User: The target is the bacterial cation tolerance protein CutA: MTDTAIVVLCAVGGRDEASGIARALVERRLAACVQMTPIESWYRWDGAVQHETEAMLHIKTMRSRFAQLCETIESLHSYDVPEIVALPITDASPRYLEWVRQSVC
The starting antibody Fv, numbered sequentially along each chain, is: VH: EVQLVQSGAEVKKPGSSVKVSCKASGYTLNRGKLSWVRQAPGQGLEWMGVIILTSGTTNYAQKFQGRVTITADESTSTAYMELSSLRSEDTAVYYCARYYKQGKIVEIYWGQGTLVTVSS VL: NFMLTQPHSVSESPGKTVTISCTRSSGSITDNYVQWYQQRPGSAPTTVIYEHDKRPSGVPDRFSGSIDSSSNSASLTISGLKTEDEADYYCQSQDIITGEYVFGGGTKLTVL

Computed backbone of the complex, before any changes:
Amino acid sequence: MTDTAIVVLCAVGGRDEASGIARALVERRLAACVQMTPIESWYRWDGAVQHETEAMLHIKTMRSRFAQLCETIESLHSYDVPEIVALPITDASPRYLEWVRQSVC
Amino acid sequence: EVQLVQSGAEVKKPGSSVKVSCKASGYTLNRGKLSWVRQAPGQGLEWMGVIILTSGTTNYAQKFQGRVTITADESTSTAYMELSSLRSEDTAVYYCARYYKQGKIVEIYWGQGTLVTVSS
Amino acid sequence: NFMLTQPHSVSESPGKTVTISCTRSSGSITDNYVQWYQQRPGSAPTTVIYEHDKRPSGVPDRFSGSIDSSSNSASLTISGLKTEDEADYYCQSQDIITGEYVFGGGTKLTVL
């Protein structure tokens, strides 16, 4: 199975929590880079449409790290069902891609 | 009304095991995180471990790794903490605590505690 | 793991305000949320503050929490002290590297 670079999207309810998760992932070499953007979310939960102001983590890593990354996020994340979704990076500049790979080896 | 009701006090001998139960009333134990926390006489709170109820994934404090097992049975809405190779310093009150959060929805409950006495 | 250091005891008169500190030994107090628990004598703990400064339903608004990154500490403030506030108070946070939950040593509040 070919190891590929991925972006993992993870929604987090608060900025301090998101920052802590981001630091943990980088320190444990489960991500090369984590970026945070503010988001608004609408979703159905417990029989009603919910609206939340949240933080989105954009996590750059390799596919081979995904299982451990999920375990780490789940242990730190306050949500019962946290959003953790991987998207393949189809193209990246070669020096950036090599840096990502080296950062999580 | 949601409550966490724990099993009754136990007296155990050194070297044996104890299994403390924590039963949820008013809902099914199938979501959130459930921790076990203990308190030796006259001492502070000490975290032992947690189970993530949706996945069954556990994380144990290093001090208890290899001696503690945390499980949950959704069909009976009951969580368990089993501590093996008991010593006198394991004499404590053992608490379960459940935390659930999704967005703004938050549920935080503590059990009443279970005294476990380890003596010869 | 880091340590959370609390004063062993504090005392104050009814109607006054008390602040209980919780200082983190390594890493930043902002690395993860701080919770506060109240434990009255002979009773189970209850949660009075979660996520730094939020109160669960049923907790009076005279309980407040804060953090201060410059002193690397969290604080629980109780205003309008009542005799029923006499209890042990524990701060708690999670270590983002180990995933372990860390409690402070506890503070005995006496209301004189």

Reply: All structures and binding effects here are computed predictions, not measurements.

User: How does heavy-chain T54I + I105T affect the favourability of binding?

Reply: It is predicted to rise, making this candidate the baseline. Heavy-chain Ile105 rests against target Asp46, whereas Thr105 lies against target Trp45 and hydrogen-bonds to it. Heavy-chain position 54 stays peripheral. Elsewhere, heavy-chain Arg31 gains a salt bridge to target Asp80, while heavy-chain Tyr100 loses its hydrogen bond to Trp45. This pair alone cannot show which change helps.

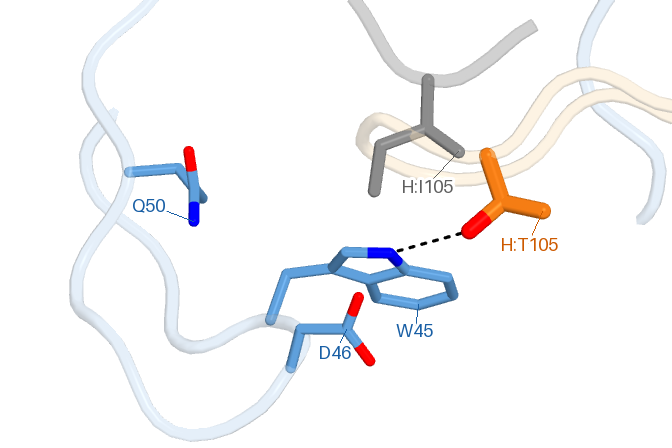
Heavy-chain I105T is shown with the old side chain gray, the new one orange, and target Trp45, Asp46 and Gln50 blue. Here and below, any dashes link polar atoms that lie close in one sampled model; the description keeps to bonds found in a majority of the models.

User: Should I expect light-chain E51L + G99R to leave binding intact?

Reply: Expect it to become far worse. In the baseline, light-chain Glu51 grazes target Ser78 and light-chain Gly99 grazes target Arg28. The candidate cannot be placed reliably, so its contacts are unknown. Repulsion between the arginines is possible, but only a guess.

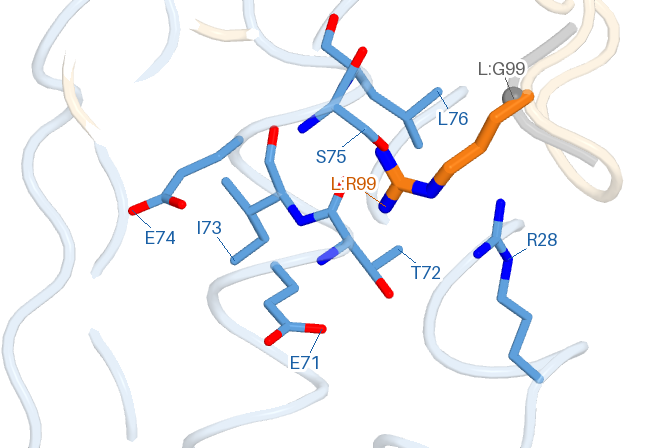
Light-chain G99R is overlaid on the earlier design's pose, near target Arg28 and Glu71 through Leu76.

User: Does the heavy-chain reversal T105I help or hurt?

Reply: It hurts predicted binding, so threonine stays. Isoleucine still touches target Trp45 but has no hydroxyl to hydrogen-bond with it, and neighbouring heavy-chain Lys104 loses contact with target Trp45 and Gln50. This isolated change suggests that a small polar side chain suits the spot.

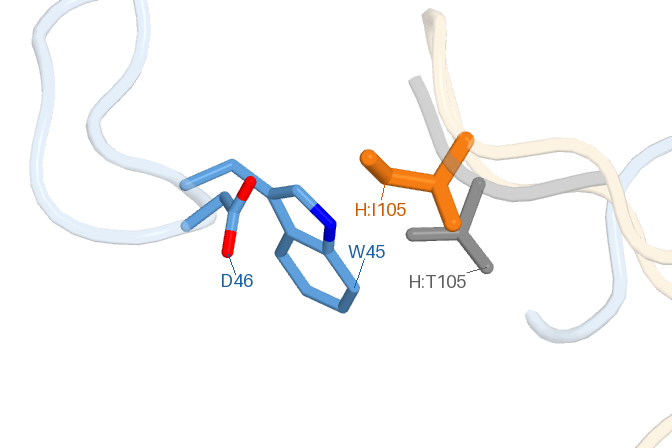
Heavy-chain T105I is shown beside target Trp45 and Asp46.

User: Is heavy-chain G103Y worth pursuing?

Reply: Yes, it is predicted to bind better and becomes the baseline. Glycine at this CDR-H3 position only skims target Tyr43, Trp45 and Tyr79, while tyrosine settles against them. Its ring probably fills open space in this aromatic patch, outweighing the contact lost between heavy-chain Lys104 and Trp45.

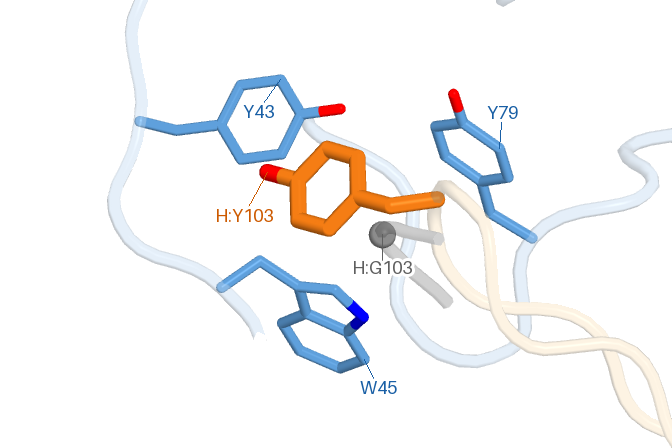
Heavy-chain G103Y is shown among target Tyr43, Trp45 and Tyr79.

User: Up, down, or flat: binding after heavy-chain K101Y?

Reply: Sharply down, in the prediction. Like lysine, tyrosine lies against target Ser78 and Tyr79 and keeps a backbone hydrogen bond with target Asp80. Heavy-chain Thr57 and Tyr99 lose contact with target Glu71 and Ser78, respectively, while heavy-chain Gln102 gains Tyr79. These modest shifts do not explain so large a drop.

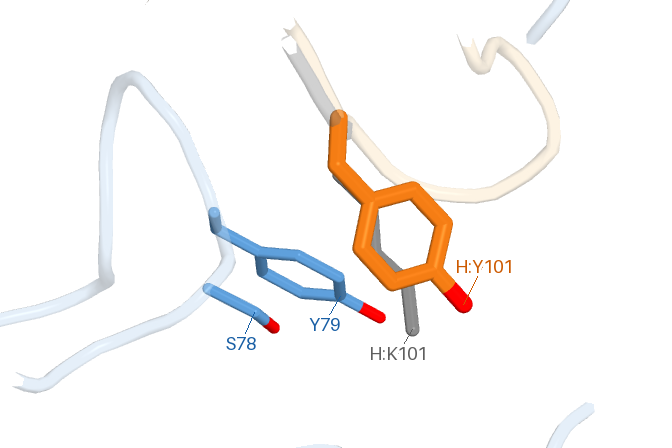
Heavy-chain K101Y is shown with target Ser78 and Tyr79.

User: How would you describe the impact of light-chain E51T + I96S?

Reply: Negative, according to the prediction. Light-chain Ile96 in CDR-L3 covers the target's helical Gly20, Arg23, Ala24 and Leu76. Serine gives up Arg23 and Ala24, though its backbone bonds to target Arg28. Light-chain position 51 loses its faint touch on target Ser78, and heavy-chain Arg31 loses its salt bridge to target Asp80. Reduced hydrophobic cover may contribute, but neither change is isolated.

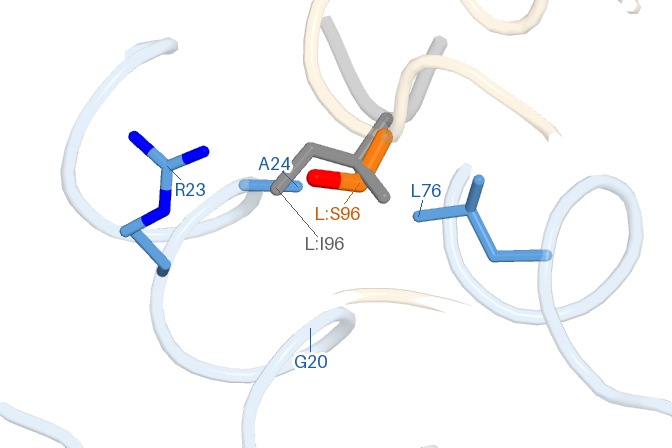
Light-chain I96S is shown with target Gly20, Arg23, Ala24 and Leu76.

User: What does heavy-chain K104D do to the favourability of binding?

Reply: It is predicted to stay about the same, and the baseline keeps lysine. Lys104 contacts target Gln50 and forms a salt bridge with target Glu52, whereas aspartate merely brushes target Trp45. Since even charge reversal is tolerated, that bridge probably contributes little.

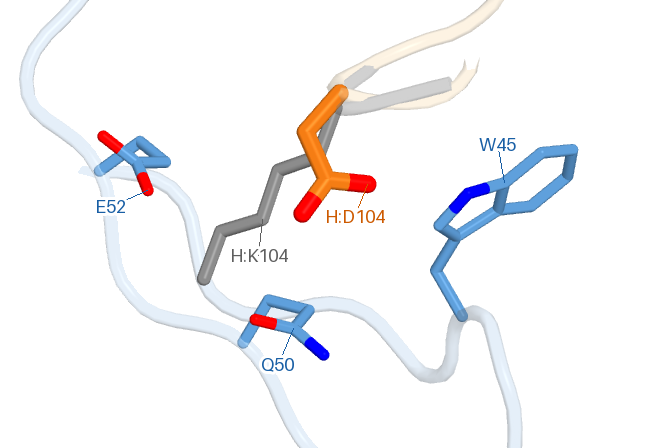
Heavy-chain K104D is shown near target Trp45, Gln50 and Glu52.

User: Would heavy-chain G32H + light-chain D95I leave binding intact or alter it?

Reply: Modelled binding becomes much worse. Heavy-chain Gly32 in CDR-H1 bonds through its backbone to target Asp80; histidine bonds to the backbone of target Ser78, Tyr79 and Asp80. Light-chain position 95 loses its marginal contact with target Leu76. Meanwhile, heavy-chain Ile52 leaves target Glu74, and light-chain Gln94 loses its bond to target Ser75. Local gains may come at the expense of the wider fit, though either change could be responsible.

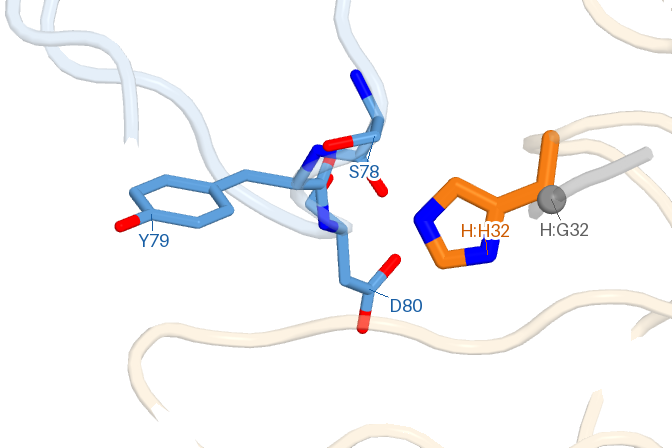
Heavy-chain G32H is shown with target Ser78, Tyr79 and Asp80, the old binder overlaid on the new pose.

User: Does light-chain Y33F + G99L help or hurt?

Reply: It helps predicted binding, and both changes enter the baseline. Light-chain Phe33 stays against target Glu17 but lacks tyrosine's hydrogen bond to it. Where light-chain Gly99 has no lasting contact, leucine reaches target Arg28, Ser75 and Leu76, and light-chain Gln94 gains a hydrogen bond to Ser75. Filling that space plausibly helps, but the credit belongs to the pair.

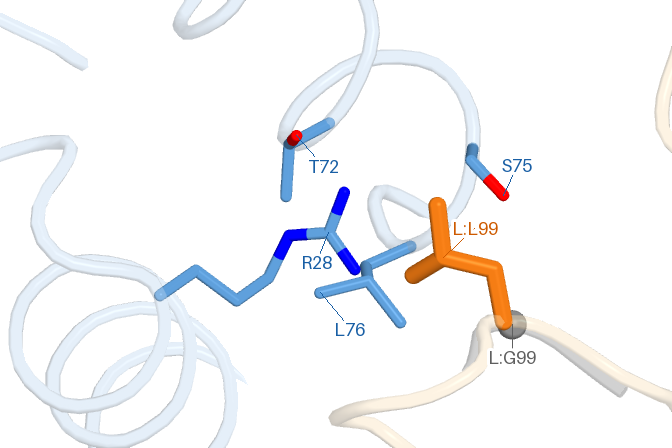
Light-chain G99L is shown with target Arg28, Thr72, Ser75 and Leu76.

User: Is heavy-chain Q102Y + light-chain E51N worth pursuing?

Reply: No, it is expected to bind worse. Heavy-chain Gln102 hydrogen-bonds to the backbone of target Asp80 and Val81. Tyrosine adds contact with target Tyr79 but forfeits those bonds, and heavy-chain Thr105 loses its bond to target Trp45. Light-chain position 51 grazes target Ser78 either way. The lost hydrogen bonds are a likely, though unisolated, cause.

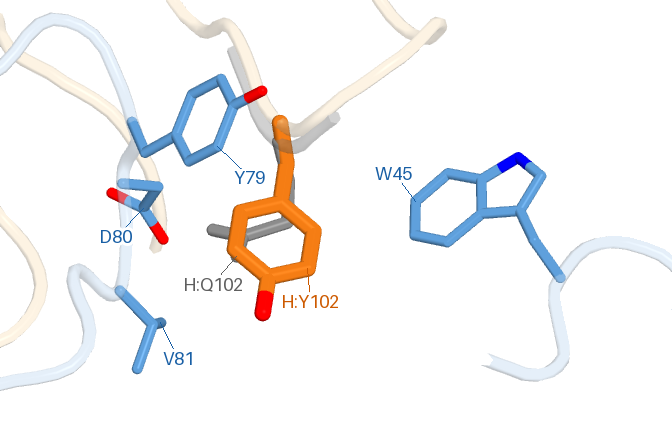
Heavy-chain Q102Y is shown with target Trp45, Tyr79, Asp80 and Val81.

User: Is binding up, down, or flat after heavy-chain K104P + light-chain Q94I?

Reply: Down, as computed. Light-chain Gln94 hydrogen-bonds to target Ser75 and leans on Leu76, while isoleucine hardly reaches either. Heavy-chain Pro104 meets target Trp45 more closely than lysine does, but heavy-chain Tyr103 loses contact with target Tyr43 and Trp45. Either the missing amide or a reshaped CDR-H3 could be responsible.

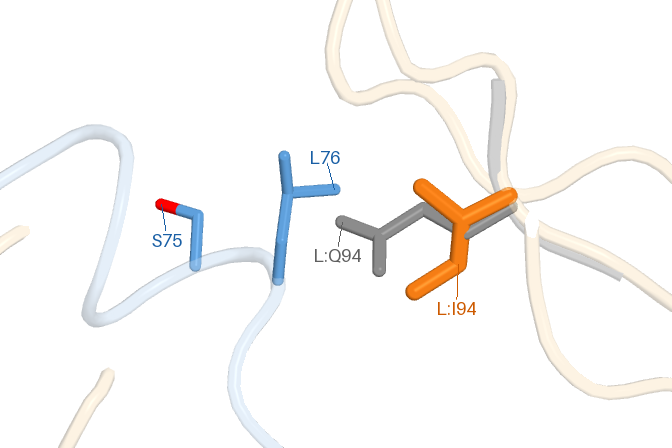
Light-chain Q94I is shown beside target Ser75 and Leu76.

User: What impact does light-chain I96V + I97L have?

Reply: A negligible one is predicted, so the baseline stands. Light-chain Val96 keeps target Ala24 and Leu76 but gives up Gly20 and Arg23. Light-chain Leu97 preserves the contact with target Glu27 and the backbone bond to Arg28. Similar aliphatic side chains seem acceptable here, perhaps aided by gains elsewhere, such as heavy-chain Asn59 bonding to target Ser75.

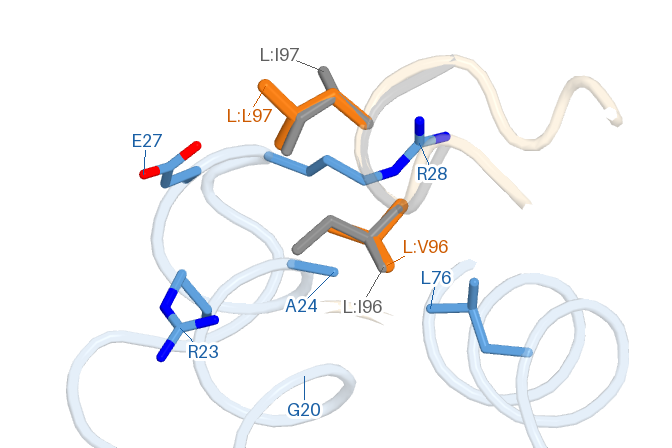
Light-chain I96V + I97L is shown with target Gly20, Arg23, Ala24, Glu27, Arg28 and Leu76.

User: How is the favourability of binding affected by heavy-chain Y100V + light-chain L99H?

Reply: It is predicted to fall steeply. Heavy-chain Tyr100 rests on target Asp80, and the shorter valine has no consistent target contact. Light-chain His99 trades leucine's purely nonpolar packing for hydrogen bonds to target Arg28 and Ser75, while touching Thr72, Ser75 and Leu76. Losing the tyrosine ring may be costly, but histidine cannot be cleared.

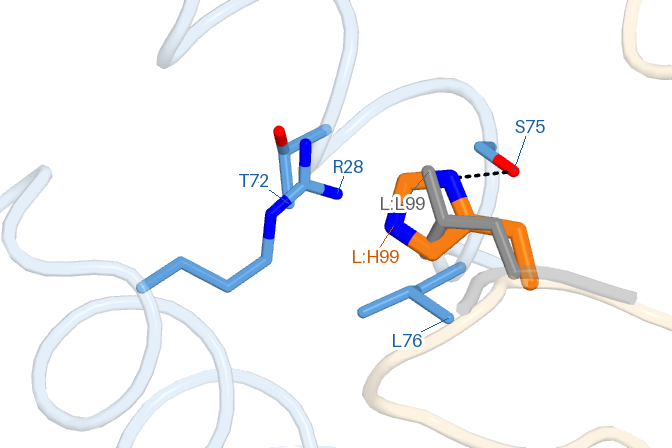
Light-chain L99H is shown among target Arg28, Thr72, Ser75 and Leu76.

User: Should I expect light-chain L99N to alter binding?

Reply: Expect it to stay essentially intact; leucine remains in the baseline. Asparagine keeps contact with target Ser75, loses Leu76, and hydrogen-bonds to Arg28 instead of resting against it. A polar bond apparently can replace some packing, so this position need not be hydrophobic.

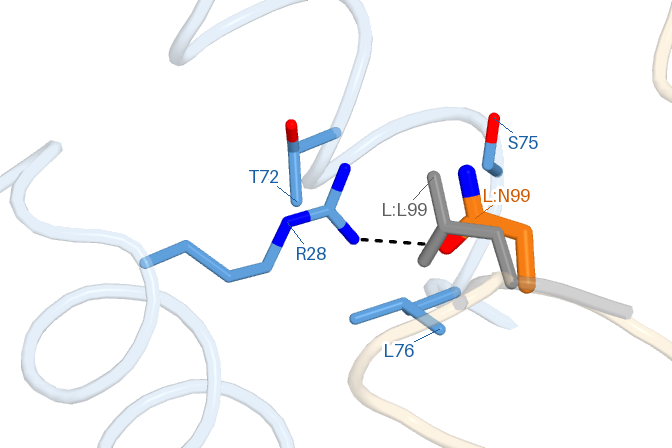
Light-chain L99N is shown near target Arg28, Thr72, Ser75 and Leu76.

User: Does heavy-chain I52S + light-chain T30A help or hurt?

Reply: Neither, by the prediction, and the baseline holds. Heavy-chain Ile52 in CDR-H2 lies against target Glu74 and Ser75, and light-chain Thr30 skims target Asp16. Neither replacement keeps a stable contact, which suggests these interactions are dispensable.

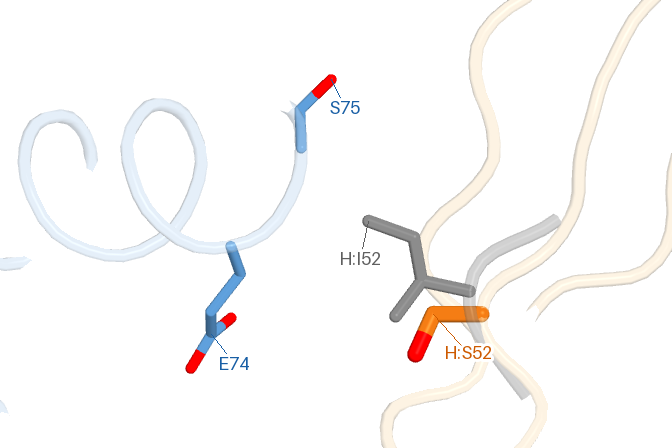
Heavy-chain I52S is shown beside target Glu74 and Ser75.

User: Is heavy-chain Q102F + light-chain D31W worth pursuing?

Reply: No, its computed binding is worse. Heavy-chain Phe102 touches target Trp45, Tyr79 and Val81 but cannot make glutamine's bonds to the target backbone. As with tyrosine there, heavy-chain Thr105 loses its bond to Trp45. Light-chain Trp31 replaces aspartate's salt bridge to target Arg23 with simple contact. Both changes trade polar pairing for bulk, and either may be costly.

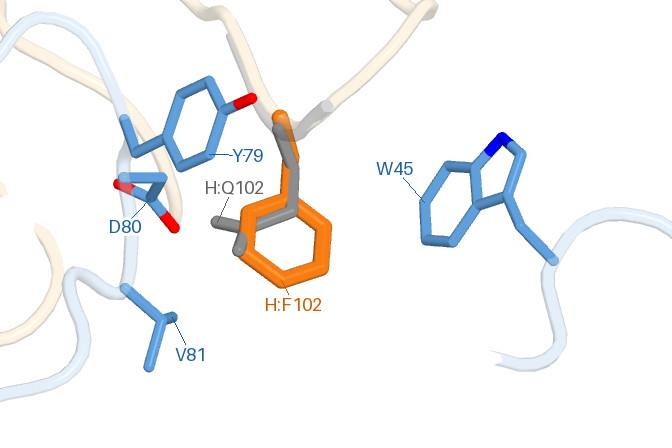
Heavy-chain Q102F is shown with target Trp45, Tyr79, Asp80 and Val81.

User: Which design is best overall?

Reply: The baseline carrying heavy-chain T54I + G103Y + I105T and light-chain Y33F + G99L. It is predicted to bind far better than the start, with a confidently modelled interface.
Its sequence is: VH: EVQLVQSGAEVKKPGSSVKVSCKASGYTLNRGKLSWVRQAPGQGLEWMGVIILISGTTNYAQKFQGRVTITADESTSTAYMELSSLRSEDTAVYYCARYYKQYKTVEIYWGQGTLVTVSS VL: NFMLTQPHSVSESPGKTVTISCTRSSGSITDNFVQWYQQRPGSAPTTVIYEHDKRPSGVPDRFSGSIDSSSNSASLTISGLKTEDEADYYCQSQDIITLEYVFGGGTKLTVL

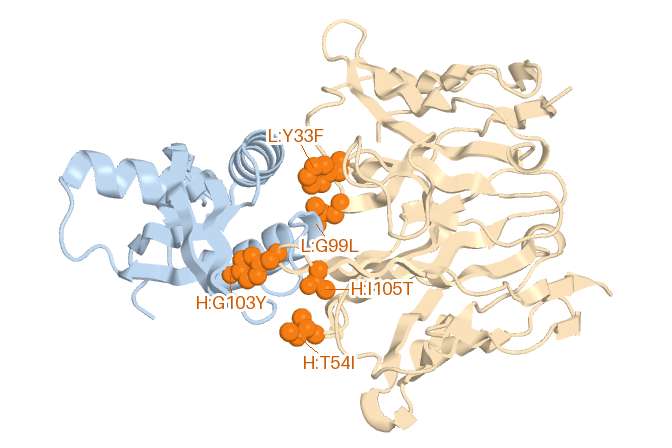
The whole final complex is shown with the target pale blue, the binder pale orange, and side chains that differ from the start as orange spheres.

User: What does this target want from a binder?

Reply: The predictions favour a CDR-H3 that combines aromatic packing with precise hydrogen bonds. The clearest evidence supports heavy-chain Tyr103 against target Tyr43, Trp45 and Tyr79, heavy-chain Thr105 bonding to Trp45, and lysine over tyrosine at heavy-chain 101. Paired changes also suggest keeping heavy-chain Gly32, the ring of Tyr100 and the amide of Gln102 around target Asp80.

Along the target's helices, the predictions favour aliphatic side chains at light-chain 96 and 97, and leucine or asparagine at light-chain 99. Light-chain Asp31 and Gln94 supply polar partners for target Arg23 and Ser75. Heavy-chain 52 and 104 appear more forgiving, although proline at 104 is suspect.

They argue against swapping those polar partners for bulky or nonpolar side chains, and against judging a change by its new contacts alone. Replacing light-chain Glu51, or putting arginine or histidine at light-chain 99, also warrants caution, though that evidence comes only from paired changes.